# Redesigning a minibinder against nuclear transport factor 2

The target is nuclear transport factor 2 from Rhizoctonia solani.

Target sequence: MASPTPAQITDQLATFYYASLSGDRSQLANIYKDGSTLSWEGAQFQGPPAILEKIKAFPEGVQFKVTTKDFQICGDKMLVLVTGQLITDPNAQPLHFSQSFVLAGDGVGGFYVANDIFRLNYG

Starting binder: SAKAKRQRIYFGFLKMEVDQVDILLRRGEDPLDALRKVVHFAKLAGTPEAFRFAKRGLRRLIRVARRYQPQYVAELRAALREVRRAS

Backbone model:
């Protein structure tokens, strides 16, 4: 069985993450570890409970549409950049977001999110 | 309606950004991007309830800034003036 490529890992992460935001956000706790950090609009949060609390505070009813996914191998970690839109309704101008992830190996052939930066783009 | 729904979503972002300014002020971090978004989302929500929430929130945040980061009081007052003009 072949290991997933960086491009496949990037696609799998983005699909899981934004589906979870639109559905059961509690599933996102599974991609973080105790040392994981989230920078949310400039404030830092550490560990799955604090990270999840912030994610759950995000307004409901917003549709996430991924525009781009990029990756770069950085030593033994992988940087992922996602850009996209937040859609409130079809007749409104969308809001924009950027989100970066640093993926680290979990020691058993999988990955977890070590670092996460979310920024709602304005202007 | 679609308009009412998006106004509620923008009000949700307004609430989130008011909370964010509070967190950043108390932690000694730079609140200015979140503060711009308070004003931005108050205008996008555009309801009397959203404007009242933003004005009350900004008055409270001025008190927080006086205690934790007084250098930002002027910017918070300017944001409050802008919300008053828009409401």

All structures and binding effects here are computed, not measured.

1. The first mutant carries Ile23→Met in the binder's first helix, where isoleucine grazes the target's Ala43, Phe45 and Lys54. With this replacement, predicted binding is reduced. Methionine rests against target Phe45, while binder Asp19 loses its salt bridge to target Lys54. The contacts give no clear cause, and the starting binder remains the working design.

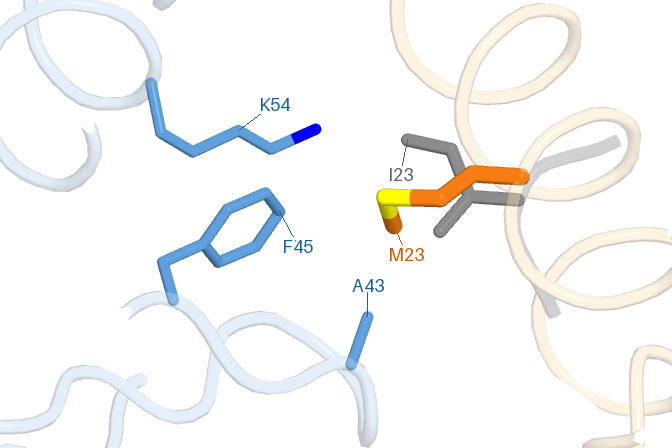
Ile23→Met near target Ala43, Phe45 and Lys54, with the old side chain gray, the new one orange and target residues blue. Throughout, dashed lines are the polar contacts of just the one model drawn; only those that persist from model to model count as bonds in the text.

2. Gln20→Ser comes with Val38→Ala. Gln20 hydrogen-bonds to the target's Lys54 and Trp40 backbone and lies against its Glu41, while Val38 has no lasting target contact. Compared with the working design, this mutant gains predicted affinity. Serine only brushes the target and alanine stays clear, but binder Ile9 and Phe13 now reach target Pro59 and Trp40, respectively. Smaller side chains may let the helix settle better. Both replacements are kept.

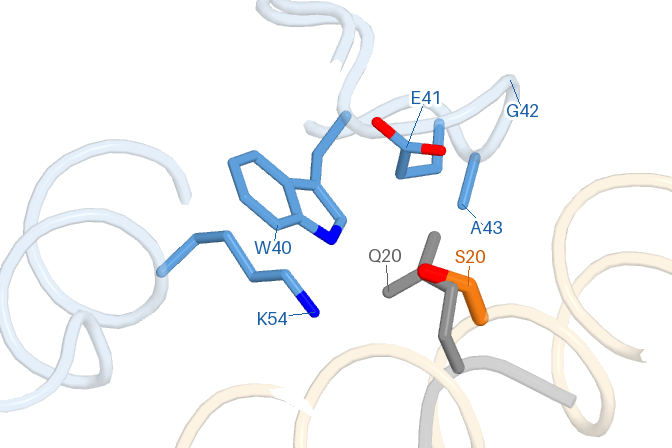
Gln20→Ser beside target Trp40, Glu41 and Lys54.

3. Tyr10→Phe is paired with Arg27→Leu. Tyr10 rests on target Thr88 and Leu95, and Arg27 hydrogen-bonds to the target's Gln44 backbone. The predicted effect on binding is a large impairment. Phenylalanine keeps only the Leu95 contact, and leucine, whose side chain cannot hydrogen-bond, loses hold of the target. Either loss could be responsible.

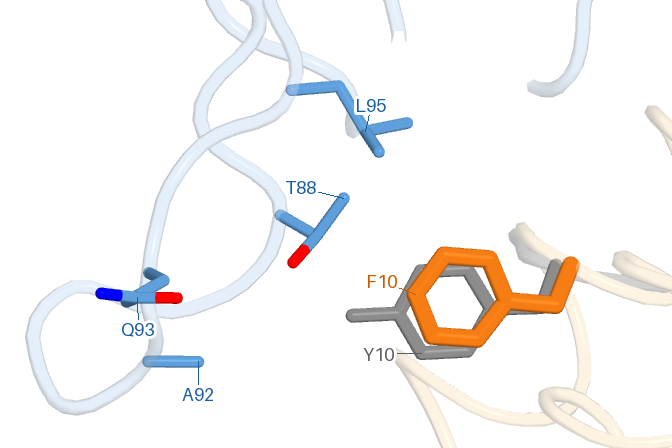
Tyr10→Phe near target Thr88 and Leu95.

4. His40→Arg alters a second-helix residue lying against the target's Tyr122. With it applied, binding is expected to be maintained. Arginine covers the same ring, probably because its flat end can substitute for histidine's. The working design keeps histidine.

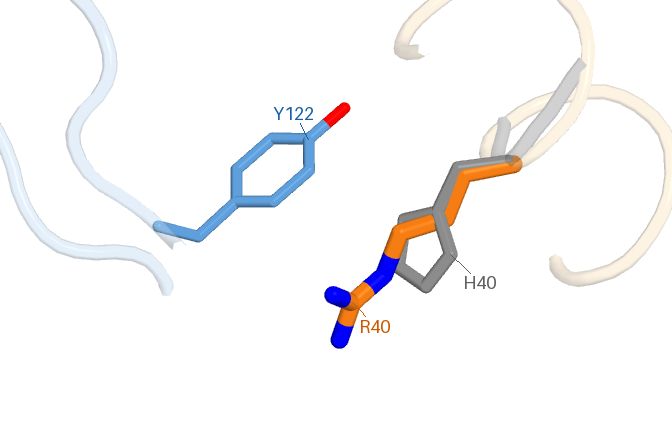
His40→Arg beside target Tyr122.

5. Arg27→His and Glu29→Leu replace the arginine bonded to the target's Gln44 backbone and a loop glutamate skimming its Gly42. This mutant loses predicted affinity. The binder shifts: histidine meets target Pro49, Ala50 and Glu53, and leucine meets target Phe45 and Gln46. Meanwhile, binder Ala2 and Lys5 leave target Asp89 and Gly61, so the new contacts apparently fail to repay the old.

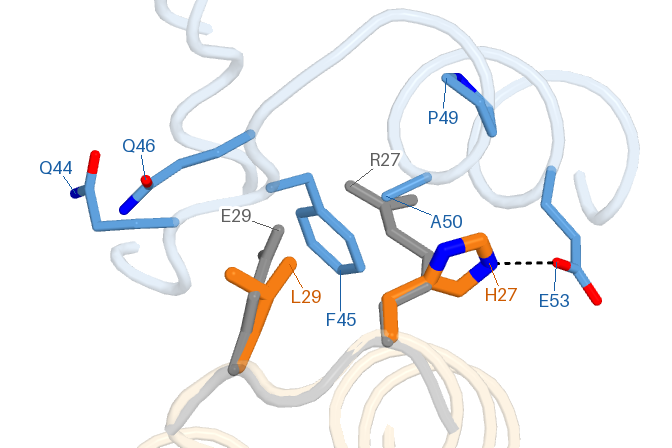
Arg27→His and Glu29→Leu near target Gln44, Phe45 and Glu53, with the old binder laid onto the new pose.

6. Asp19→Pro accompanies Phe41→Gln. Asp19 forms a salt bridge with target Lys54, and Phe41 sits on target Leu95 and Leu120. The forecast for binding is a severe impairment, and the complex cannot be modelled reliably. Proline may disrupt the first helix, and polar glutamine may suit the leucine patch poorly.

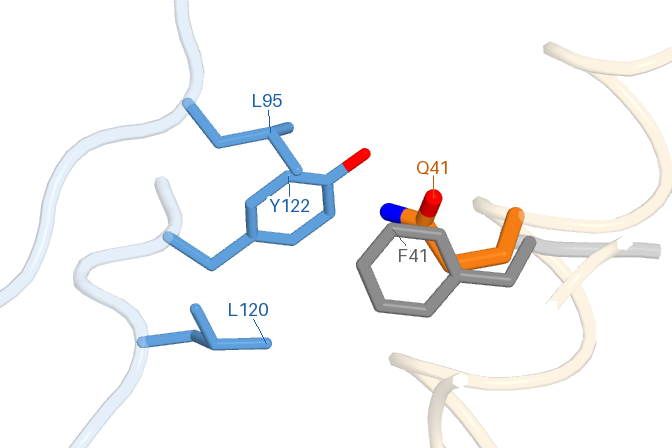
Phe41→Gln near target Leu95, Leu120 and Tyr122, with the mutant laid onto the earlier design's pose.

7. Glu17→Leu changes a first-helix residue that presses against the target's Glu41, which is also negative. With leucine in place, predicted binding is enhanced. It contacts target Trp40 and Glu41, and binder Ser20 gains a hydrogen bond to the Trp40 backbone. Trading charge repulsion for hydrophobic contact likely explains the gain. Leu17 joins the working design.

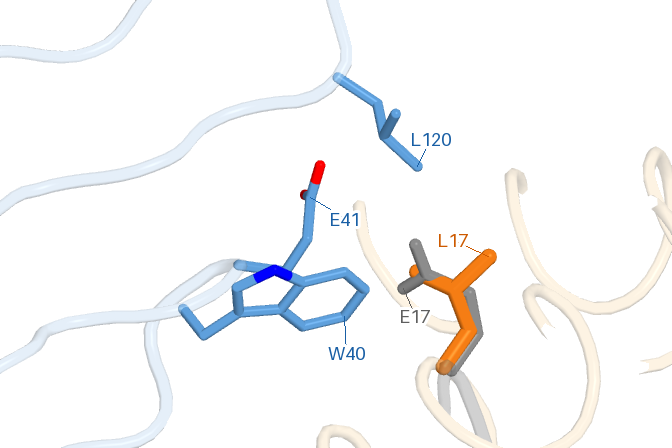
Glu17→Leu among target Trp40, Glu41 and Leu120.

8. Arg8→Gln replaces a residue that only brushes target Pro59. Relative to the working design, predicted affinity is essentially unchanged. Glutamine makes no persistent target contact, suggesting that this position contributes little. Arginine stays.

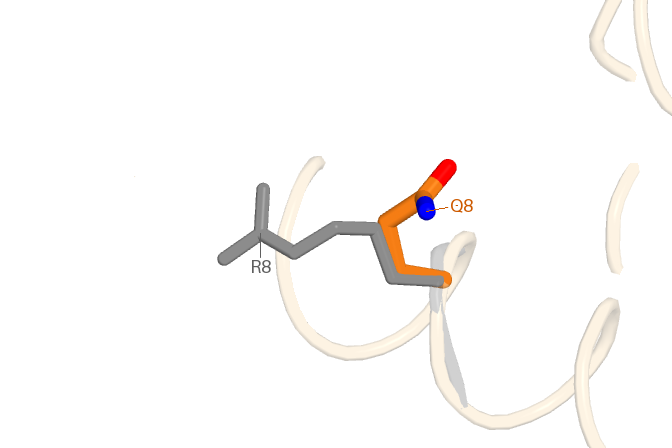
Arg8→Gln, with no target residue close enough to draw.

9. Ile23→Phe is combined with Phe41→Tyr. Ile23 now rests on target Ala43 and Phe45, and Phe41 on target Leu95 and Leu120. The prediction is an improvement in binding. Phe23 spreads across target Gly42, Ala43 and Gln44, Tyr41 retains both leucines, and binder Leu17 reaches target Leu120. A flat ring may suit the small residues opposite position 23, though neither replacement is tested alone. Both are carried forward, even though binder Asp19 loses its salt bridge.

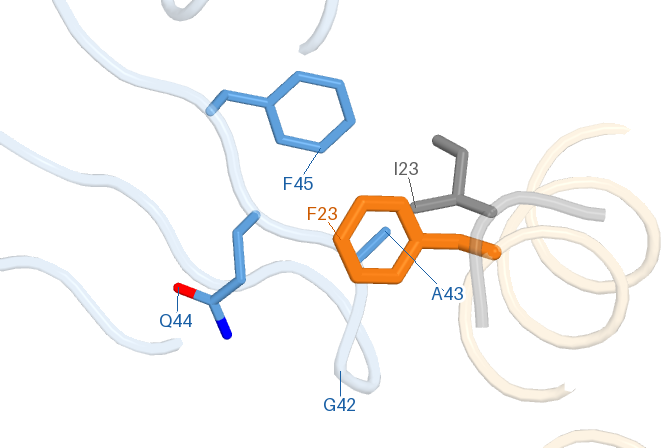
Ile23→Phe beside target Gly42, Ala43, Gln44 and Phe45.

10. Arg6→Val comes with Leu24→Phe. Arg6 forms a salt bridge with target Asp89 and lies along target Thr88 and Ala92, while Leu24 touches target Gly42. With both applied, predicted binding is sharply reduced, and no dependable binding position emerges. Valine cannot form the salt bridge, and phenylalanine may crowd the glycine.

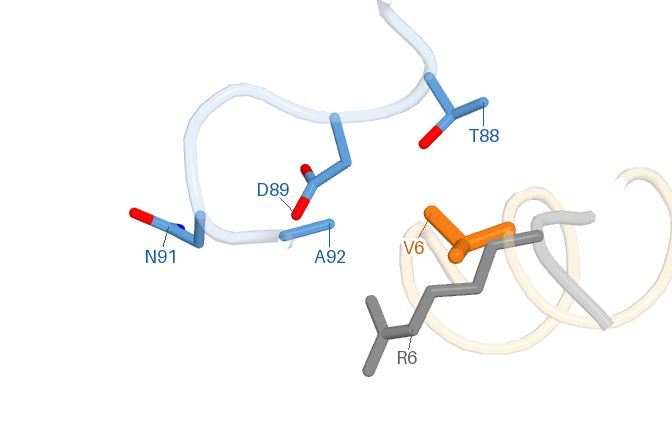
Arg6→Val near target Thr88, Asp89 and Ala92.

11. Ser20→Asp is paired with Ala34→Asn. Ser20 hydrogen-bonds to the backbone of target Trp40 and Glu41, and Ala34 grazes that glutamate. The mutant shows a large loss of predicted affinity. Aspartate gives up serine's bonds for a salt bridge to target Lys54, asparagine bonds to the target's Glu41 backbone, and binder Leu17 leaves target Leu120. Extra bulk and negative charge near Glu41 may outweigh the new bonds.

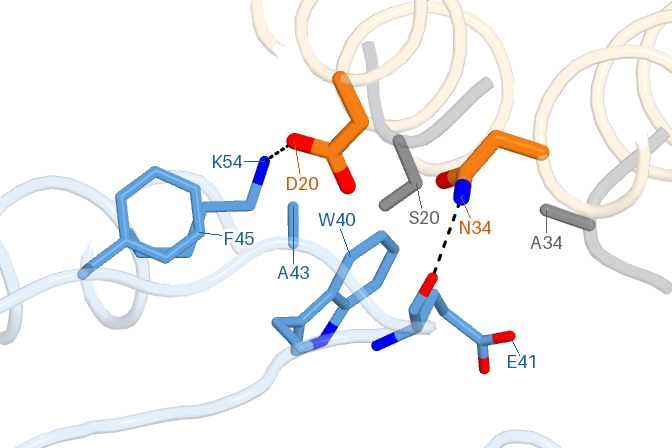
Ser20→Asp and Ala34→Asn around target Trp40, Glu41 and Lys54.

12. Lys5→Tyr accompanies Phe23→Leu. Lys5 touches target Gly61 and hydrogen-bonds to the target's Thr88 backbone, while Phe23 covers target Gly42 through Gln44. The computed result is a major impairment of binding. Tyrosine contacts Gly61 and Thr88, now bonding to the Gly61 backbone, and leucine returns to target Ala43 and Phe45, as isoleucine had them. Losing the ring at 23 is plausibly costly, but the bulky tyrosine could also be responsible.

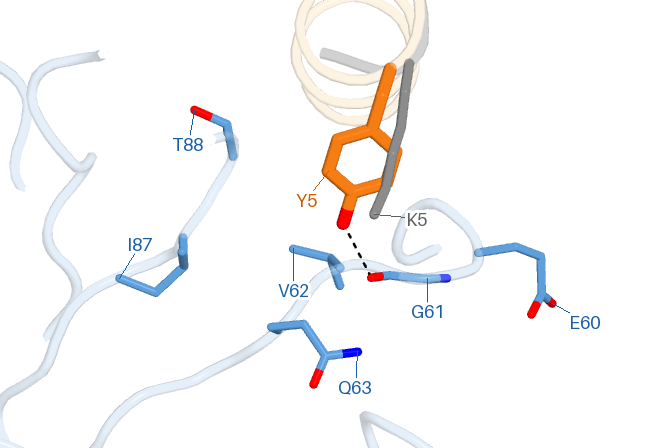
Lys5→Tyr near target Gly61, Val62 and Thr88.

13. Lys5→Arg changes only the lysine that contacts target Gly61 and Thr88. With arginine here, binding is expected to hold steady. It merely skims Thr88, so lysine's particular contacts seem dispensable, at least when the positive charge remains. The working design is unchanged.

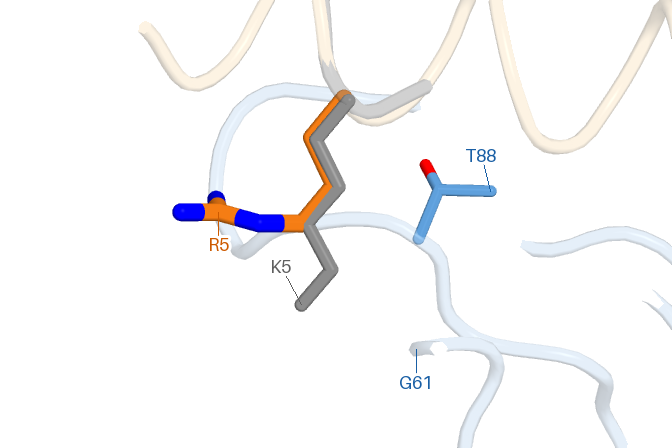
Lys5→Arg beside target Gly61 and Thr88.

14. Tyr10→Thr comes with Leu44→Arg. Tyr10 lies on target Thr88 and Leu95, and Leu44 brushes that same leucine. Against the working design, the mutant loses predicted affinity. Arginine rests on Leu95 and hydrogen-bonds to the target's Gln93 backbone, but threonine no longer reaches the target. The new bond may not make up for the missing ring.

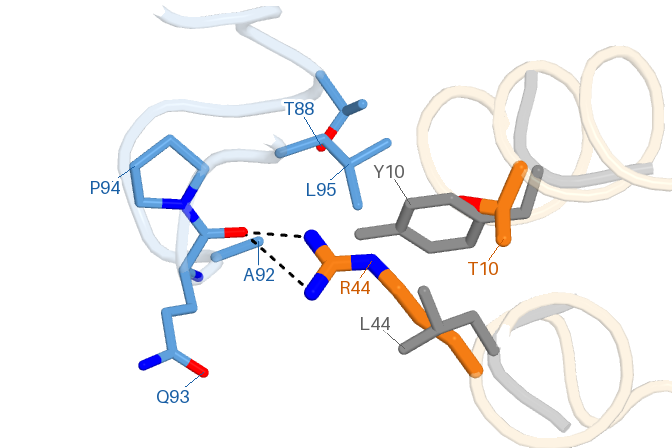
Tyr10→Thr and Leu44→Arg near target Thr88, Gln93 and Leu95.

15. Lys5→Met and His40→Gln replace the binder's contacts with target Gly61 and Thr88, and with target Tyr122, respectively. The expected effect is impaired binding. Methionine only grazes target Glu60 and Gly61, and glutamine largely leaves Tyr122, although binder Asp33 now bonds to that tyrosine. Since arginine is tolerated at both positions, lost charge at 5 or poorer ring coverage at 40 may be the cause.

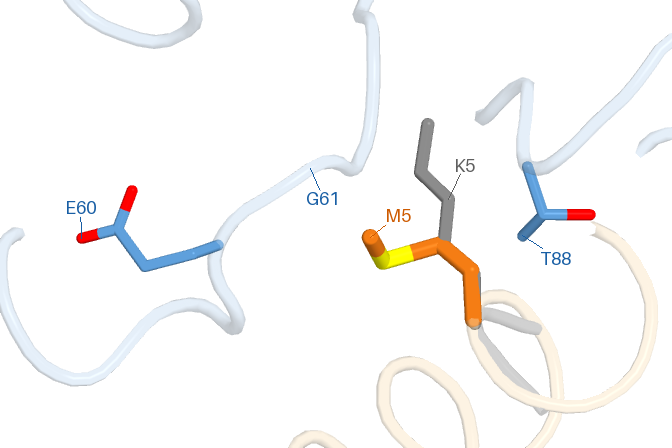
Lys5→Met near target Glu60, Gly61 and Thr88.

16. Met16→Trp is combined with Phe23→Gln. Met16 nestles among target Trp40, Lys54, Ala57 and Phe58, and Phe23 spans target Gly42 through Gln44. With these replacements, predicted binding is greatly reduced. Tryptophan exchanges Ala57 for target Glu41, and glutamine touches Ala43 and bonds to the Gln44 backbone. Binder Phe13 and Leu17 lose target Trp40 and Leu120, respectively. The large tryptophan may wedge the helix away, and the ring at 23 is again missing.

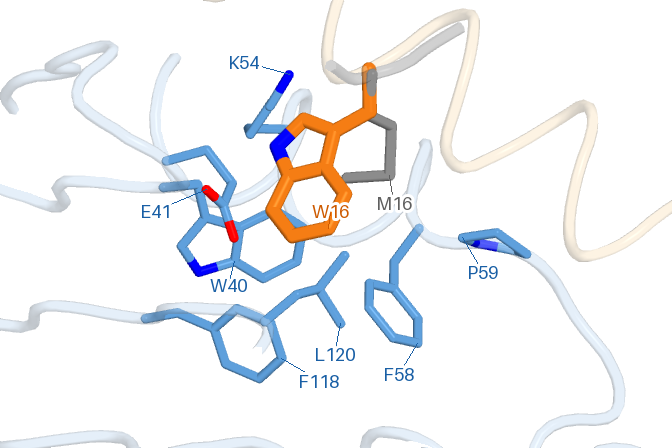
Met16→Trp among target Trp40, Glu41, Lys54 and Phe58.

17. Phe13→Ile changes a ring surrounded by target Trp40, Phe58, Pro59, Leu86 and Leu120. Predicted affinity shows no real change. Isoleucine retains only Phe58 and Pro59, and the contacts do not explain why this costs so little. Phenylalanine stays.

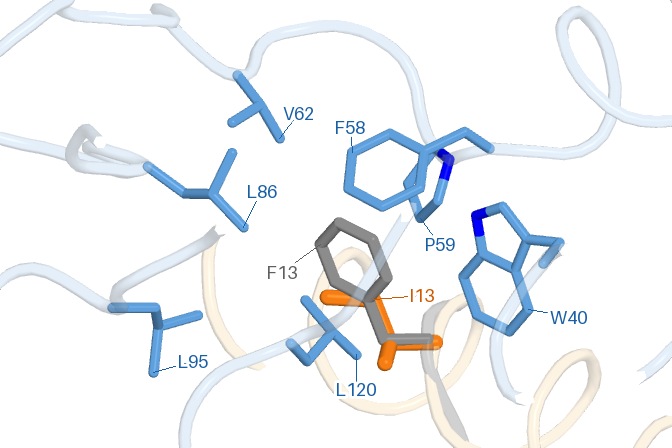
Phe13→Ile among target Trp40, Phe58, Pro59, Leu86 and Leu120.

The best design overall is mutant 9, which carries Glu17→Leu, Gln20→Ser, Ile23→Phe, Val38→Ala and Phe41→Tyr. Its interface is modelled with confidence, and it is predicted to bind far better than the starting binder.

Final binder: SAKAKRQRIYFGFLKMLVDSVDFLLRRGEDPLDALRKAVHYAKLAGTPEAFRFAKRGLRRLIRVARRYQPQYVAELRAALREVRRAS

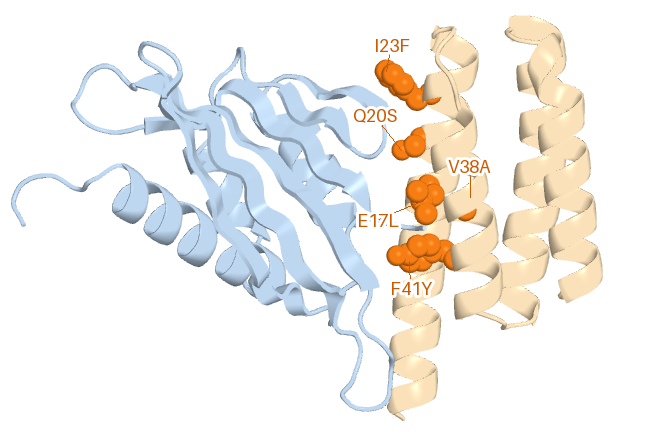
The final complex, with the target pale blue, the binder pale orange and side chains that differ from the start as orange spheres.

The predictions favor a binder that lays hydrophobic side chains over the target's Trp40, Phe58, Leu95 and Leu120. Leucine at binder position 17 has the clearest support, alongside methionine at 16 and phenylalanine or isoleucine at 13. Evidence from paired replacements is less certain, but favors small, neutral serine at 20, phenylalanine at 23 over the target's Gly42 loop, and aromatic rings at 10 and 41 against target Leu95. Around this core, the favored designs keep Arg6 opposite target Asp89, lysine or arginine at 5, and histidine or arginine at 40 against target Tyr122.

The predictions argue against negative charge at binder position 17, and probably at 20, both near target Glu41. Proline within the first helix, larger rings at 16 or 24, and the loss of Arg27 also appear only in mutants predicted to bind worse, though always with a second replacement. New hydrogen bonds and salt bridges do not reliably raise predicted affinity when they come at the expense of existing packing.